The binder covers a mostly helical surface of an ABM domain-containing protein from Actinomycetota, where nonpolar side chains from one helix and a neighbouring helix and loop lie among polar and charged residues.

Target sequence: MPPAFALSPGTSGTMASMFACSFIFRKKTYDEEFHRLDASIDAYAQSLDGYIGVDRWFSDDGKVQNSIYYWRDMDAVSVFARFPDHLEAKEKYAQWYEGYQIVISAVTASYGDGNIPHVTAGFNLR

Starting binder, an 83-residue minibinder: NNMTPEEKAKELEKKLKKLRKKFKELKNEAAVELFDSLLKELKEAKEKGEEDPVEALRKAQPLYYQFLEQVIKNKEKKEKKKQ

This is the structural model for those sequences.
Amino acid sequence: MPPAFALSPGTSGTMASMFACSFIFRKKTYDEEFHRLDASIDAYAQSLDGYIGVDRWFSDDGKVQNSIYYWRDMDAVSVFARFPDHLEAKEKYAQWYEGYQIVISAVTASYGDGNIPHVTAGFNLR
Amino acid sequence: NNMTPEEKAKELEKKLKKLRKKFKELKNEAAVELFDSLLKELKEAKEKGEEDPVEALRKAQPLYYQFLEQVIKNKEKKEKKKQ
């Protein structure tokens, strides 16, 4: 079982200084247009107030990607998450994925041994 | 208040190159490729003799132009906040 201290949702999670938005998706075969879309989303995210960084993980075959965007506050997450509503081609946007899952989390702690570079490493402890 | 098509194209080119430089410094190569692609399309519109190359780009790439407008707006907002 994981330690209760590190995983307790009742610990002052409302005092979190960082939030994560995981965008987990399975790609379709339209690689050229998908890469431009992904790059556009990436540039948009980096242009927003509250952006901290992004961390990306891929399944072994590269078909499933988890893009974890880290934000300073929930207002930033909300602005980012609502951007697709502004796109003219919302239906086409959904067609570039075979499936997706979005998970939004408050980060209560991050730590490690320093051997895995990570966007959260600079914000762990005060 | 209205810029000529030539002035608009020059201004957009300047903004794209500035964004490209900033995102290259951030080591975001995907964004650099996006801005290079848009710069290439703007250059091609000028070479084809388009009367308004920025409008031609907007019509040819409406989705990516929409993202570009937001990126520019956000960056300009951040610069004003620091003054």

Binder helix 4 runs along the target's E33 to S47 helix and also reaches F83 and L87, while binder helices 1 and 2 meet the target between R36 and Q46. All structures and effects here come from computer predictions of the interface, not from measurements. Each candidate is built on the best design so far and compared with it.

## K75->F

With K75->F, the candidate ranks far higher and becomes the best design so far. The lysine in binder helix 4 has no steady partner, whereas phenylalanine rests against target S47. That added packing plausibly outweighs binder K78 losing its contacts with target L48.

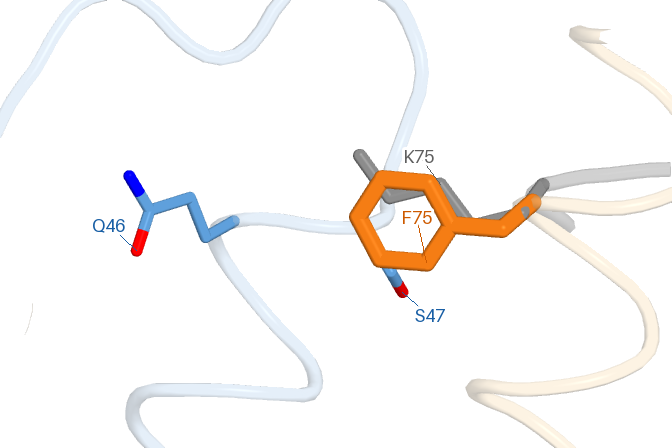
K75->F near target Q46 and S47, with the old side chain gray, the new one orange and target residues blue. In every panel, a dashed line is a polar contact in that particular model; a bond that most other predictions lack is treated as absent in the text.

## Y64->F

Predicted binding is essentially unchanged by Y64->F in helix 4, so tyrosine stays. Removing the hydroxyl costs a hydrogen bond to the backbone of target E33, and the ring now lies against target R36 and S40. Binder Q61 gains a hydrogen bond to R36, which may compensate.

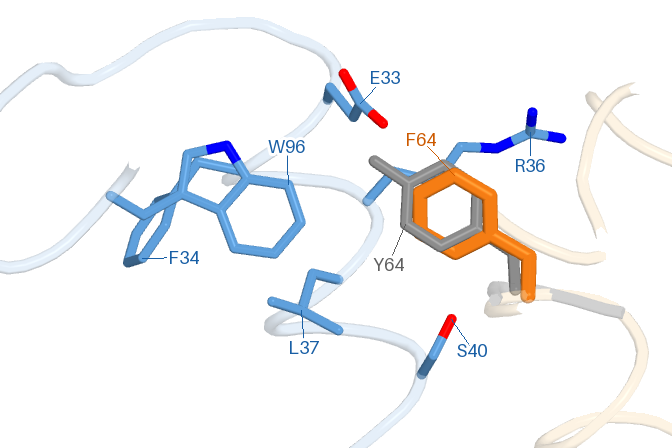
Y64->F among target E33, R36, L37 and S40.

## N74->E

N74->E is expected to reduce affinity and is not kept. The helix 4 asparagine hydrogen-bonds to target S47; glutamate loses that bond and extends to target L48. Its extra length or its charge may suit this spot poorly.

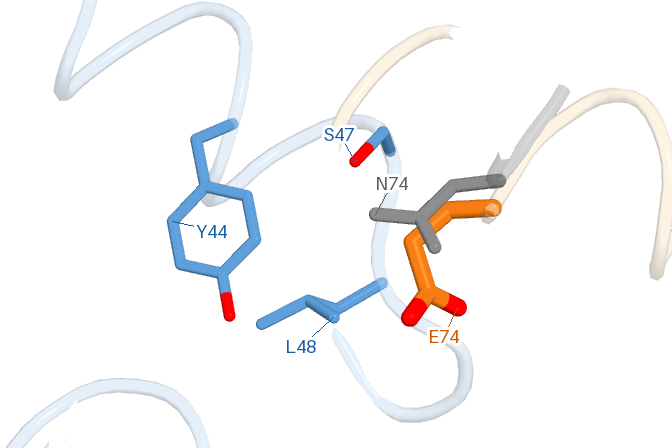
N74->E beside target Y44, S47 and L48.

## A30->E

A30->E, in helix 2, is predicted to be tolerated, with no gain to carry forward. Alanine only grazes target A39, and glutamate brings a negative charge near target D38 and D42. Any repulsion seems minor, perhaps because the side chain can turn toward solvent.

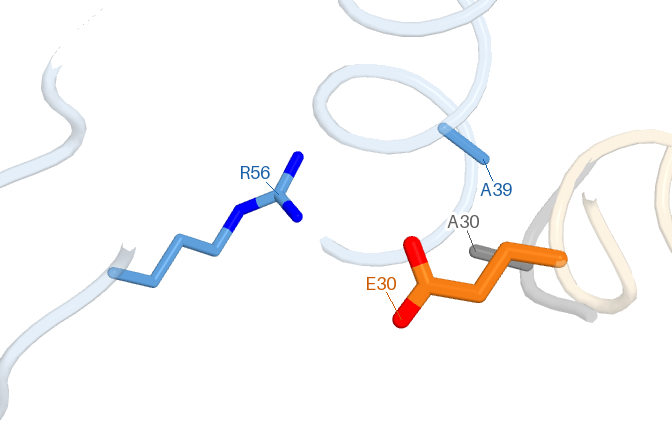
A30->E with target A39 and R56.

## L34->W + N74->M

The pair L34->W + N74->M ranks far lower and is dropped. Beforehand, binder L34 in helix 2 sits against target A39 and S40, and binder N74 bonds to target S47. Afterwards the binder cannot be placed reliably. Tryptophan may be too bulky, but this candidate cannot separate the two substitutions.

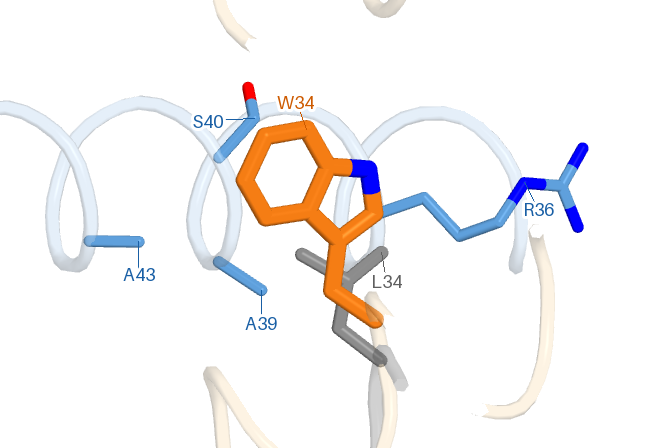
L34->W near target R36, A39, S40 and A43.

## Q61->F

Q61->F leaves the ranking about level, and glutamine is retained. This binder loop position goes from brushing target R36 to packing against it. An aromatic ring can pair well with arginine, but here the contact brings no evident benefit.

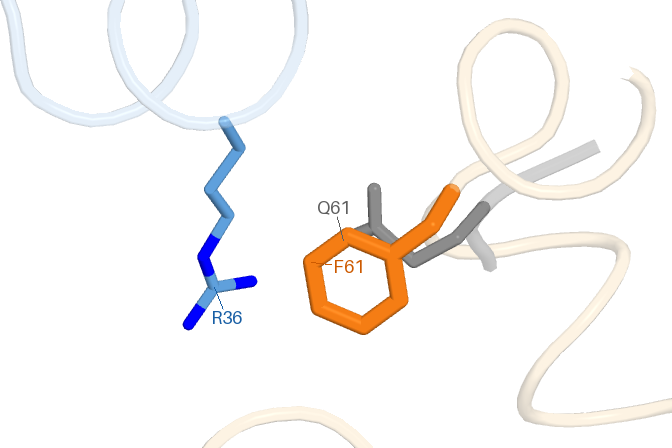
Q61->F next to target R36.

## F23->A

F23->A is predicted to be severely damaging and is discarded. The phenylalanine in binder helix 1 covers target A43 and Q46, and with alanine no dependable arrangement of the complex emerges. The ring probably anchors this side of the interface and may also support the binder's fold.

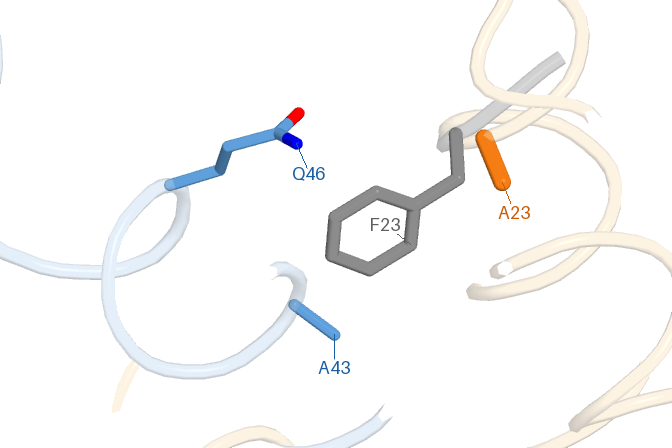
F23->A opposite target A43 and Q46.

## V71->S

Predicted binding is reduced by V71->S, so valine stays. From helix 4, it nestles against target A43, Y44 and S47, all of which serine hardly reaches. Binder N28 also loses its hydrogen bond to target Q46. Contacts gained elsewhere along helix 4 apparently cannot replace valine's nonpolar fit.

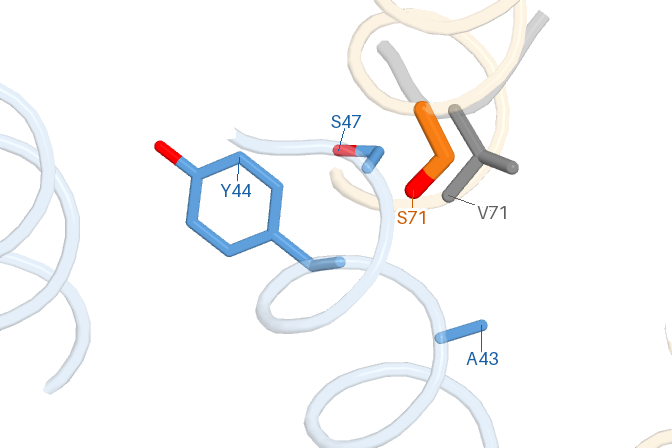
V71->S facing target A43, Y44 and S47.

## L34->I + K78->E

Together, L34->I + K78->E are expected to reduce affinity sharply, and neither is kept. Isoleucine loses most of leucine's contact with target A39 and S40. In helix 4, glutamate gives up lysine's hydrogen bond to the target S47 backbone and its contact with target D49. Altered branching and repulsion from D49 are both plausible causes.

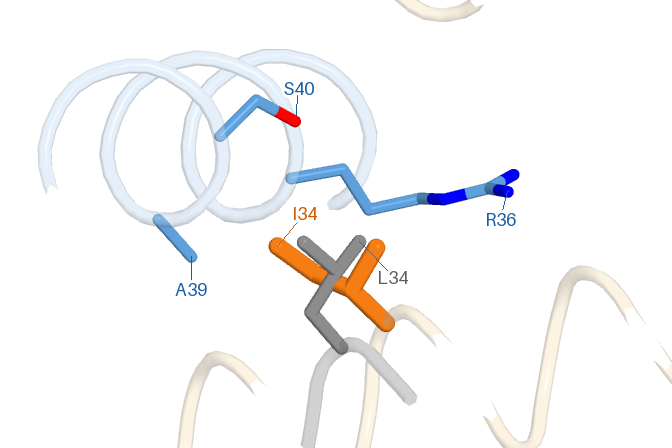
L34->I with target R36, A39 and S40.

## Y64->T

Y64->T is predicted to be advantageous, giving a new best design so far. Threonine only skims target R36, L37 and S40, and tyrosine's bond to the target E33 backbone is gone. However, binder Q61 now hydrogen-bonds to and lies against R36, while binder L63 meets L37. A smaller residue may let these neighbours settle closer.

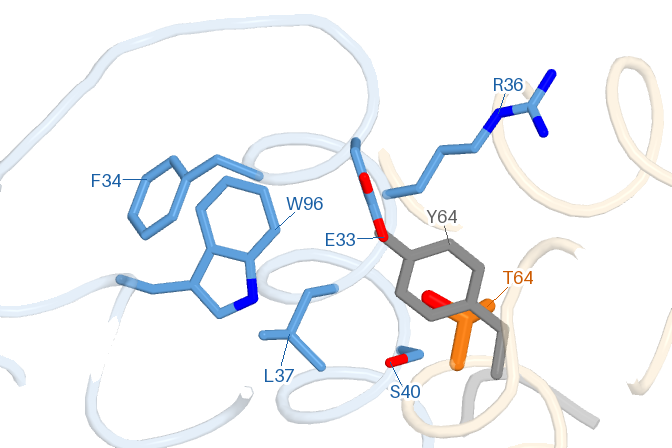
Y64->T among target E33, R36, L37 and S40.

## N74->I

The N74->I candidate ranks about the same and is not adopted. Isoleucine cannot hydrogen-bond to target S47 through its side chain, but it touches both S47 and Y44. Nonpolar packing may offset the missing bond.

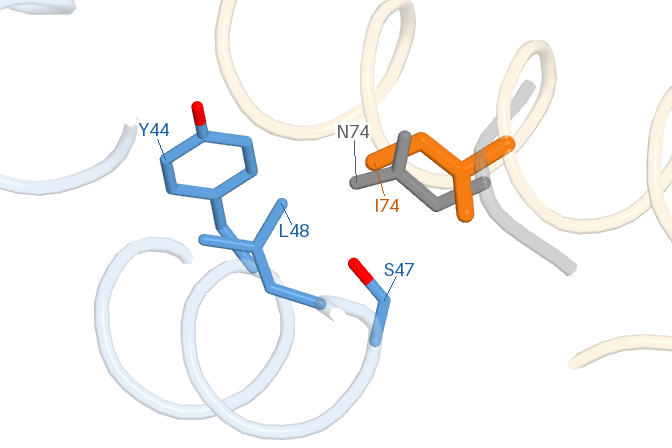
N74->I beside target Y44, S47 and L48.

## T64->V

T64->V leaves predicted binding effectively unchanged, so threonine remains. Valine leans on target R36, while binder Q61 loses its packing there and binder L63 leaves target K92. Since the two side chains are similar in shape, compactness seems to matter more than the hydroxyl.

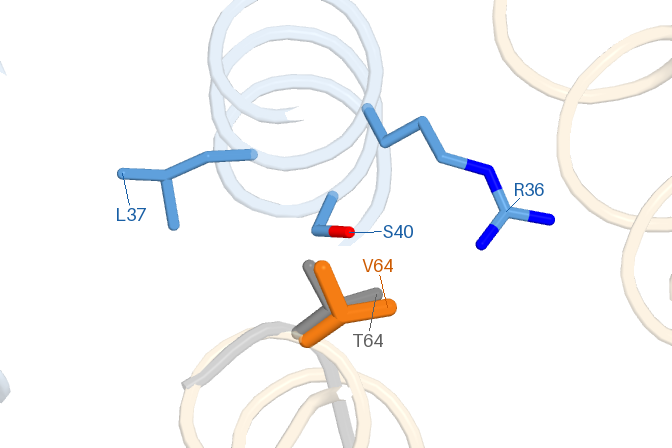
T64->V near target R36, L37 and S40.

## N74->M

On its own, N74->M ranks lower and is set aside. Methionine still touches target S47 but loses the hydrogen bond and, like glutamate, reaches target L48. Because methionine is neutral, charge alone is unlikely to explain this position's preferences.

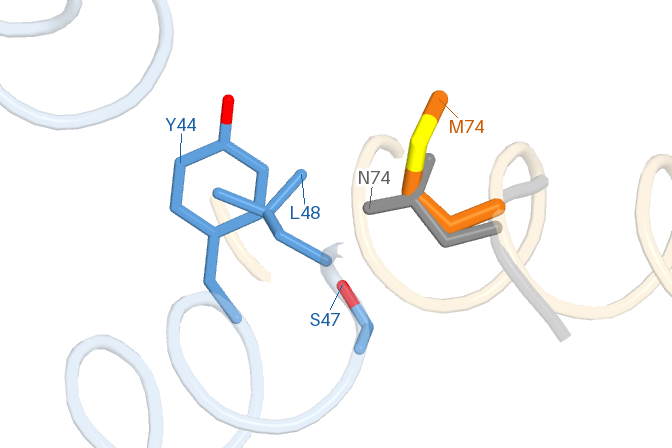
N74->M beside target Y44, S47 and L48.

## P62->E + T64->D

Predicted binding is reduced with P62->E + T64->D, and both are dropped. These helix 4 positions previously made only glancing contact. Now glutamate forms a salt bridge with target K92, and aspartate forms one with target R36 and hydrogen-bonds to target S40. Those gains do not explain the result. The cost may lie in desolvating charges, removing proline, or the lost packing of binder L26 and L63 against target Q46 and K92.

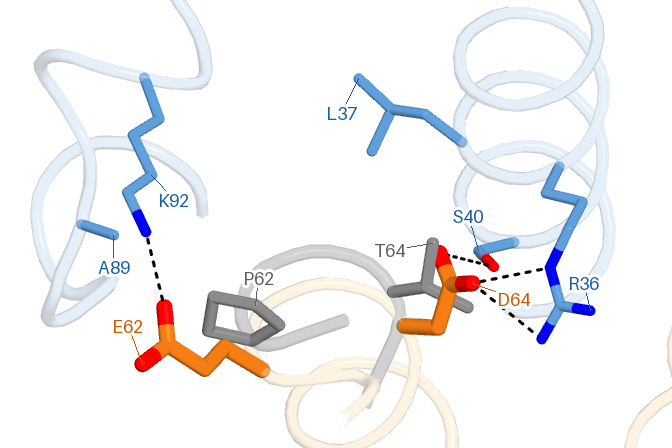
P62->E + T64->D with target R36, S40 and K92.

## E41->Y + F67->V

E41->Y + F67->V is expected to enhance affinity, and both substitutions enter the best design so far. In binder helix 2, tyrosine gives up glutamate's salt bridge with target R36 and finds no stable partner. In helix 4, valine keeps phenylalanine's contacts with target S40, I41, F83 and L87 but not L37 or Y44. The contacts offer no clear reason for the gain, and neither substitution can be credited alone.

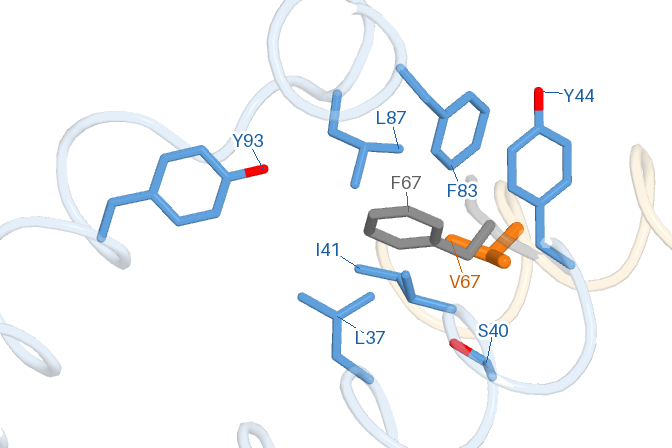
F67->V among target L37, S40, I41, Y44, F83 and L87.

## N74->F

N74->F ranks far lower, so asparagine stays. The ring spreads across target Y44, S47 and L48 without the S47 hydrogen bond, and binder V67 loses contact with target L87. Bulk here may shift helix 4 out of its preferred position.

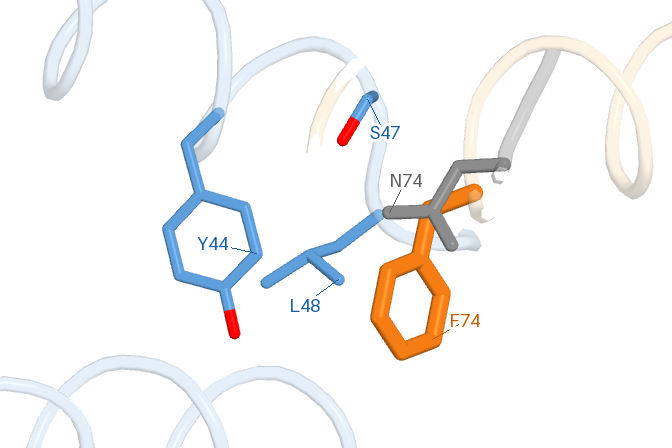
N74->F beside target Y44, S47 and L48.

## F35->N

F35->N is predicted to be damaging and is not carried forward. The helix 2 phenylalanine only brushes target A43, and asparagine makes no lasting contact. So small an interface change explains little; the ring may instead help hold the binder's helices together.

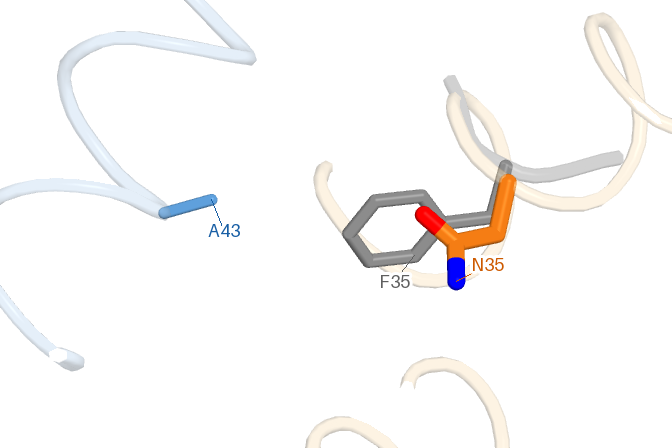
F35->N near target A43.

## F23->I + L63->P

With F23->I + L63->P, predicted binding is greatly reduced, and the pair is rejected. Isoleucine keeps contact with target A43 but not Q46, and binder N28 loses its hydrogen bond to target D42. Proline touches target L37 and A89 as leucine did, but could distort the start of helix 4. Either substitution, or both, may be responsible.

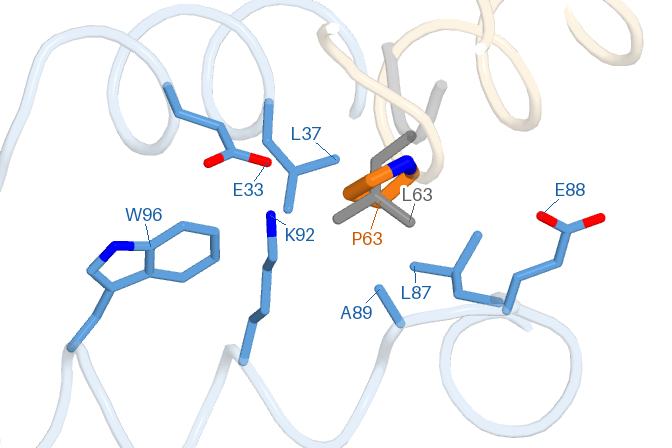
L63->P among target L37, L87, A89 and W96.

## L34->F

The L34->F candidate ranks lower, leaving leucine in place. Phenylalanine retains target A39 and S40 but loses R36. Despite some new packing nearby, binder N28 no longer bonds to target D42 and binder V67 parts from target I41, suggesting that the larger ring changes how the binder sits.

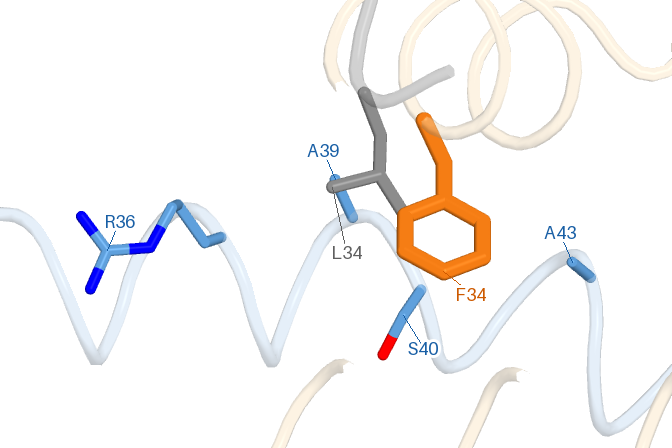
L34->F near target R36, A39, S40 and A43.

## What the predictions favor

The best design overall carries E41->Y + Y64->T + F67->V + K75->F and ranks far higher than the start.

Final sequence: NNMTPEEKAKELEKKLKKLRKKFKELKNEAAVELFDSLLKYLKEAKEKGEEDPVEALRKAQPLTYQVLEQVIKNFEKKEKKKQ

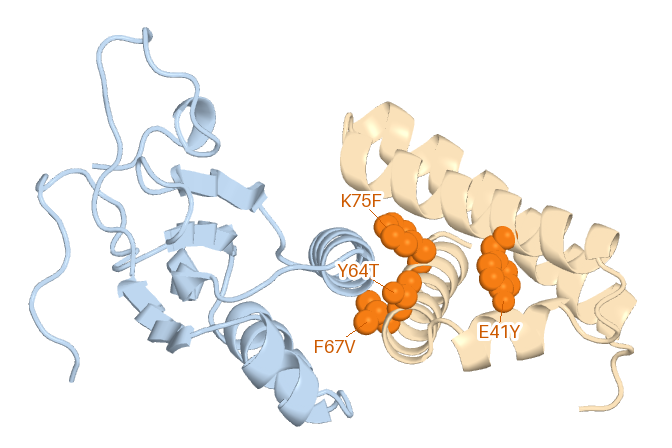
The final complex, with the target pale blue, the binder pale orange and side chains that differ from the start as orange spheres.

The predictions favor well-sized nonpolar side chains along the target helix: binder F23 over target A43 and Q46, binder L34 against target A39 and S40, binder V71 against target A43 and Y44, and binder F75 on target S47. Binder position 64 does best with compact threonine or valine. At binder position 67, valine suffices for the target's I41, F83 and L87 patch, at least alongside binder Y41.

Polar contacts border this packing, with binder N28 bonding to target D42 and Q46, binder Q61 to target R36, binder N74 and K78 to target S47, and binder K81 pairing with target D49. Position 74 also accepts isoleucine.

The predictions disfavor longer side chains at binder position 74 that reach target L48, an aromatic ring at 34, alanine at 23, serine at 71 and asparagine at 35. On this surface, they appear to reward side chains that fit the available space more than added salt bridges.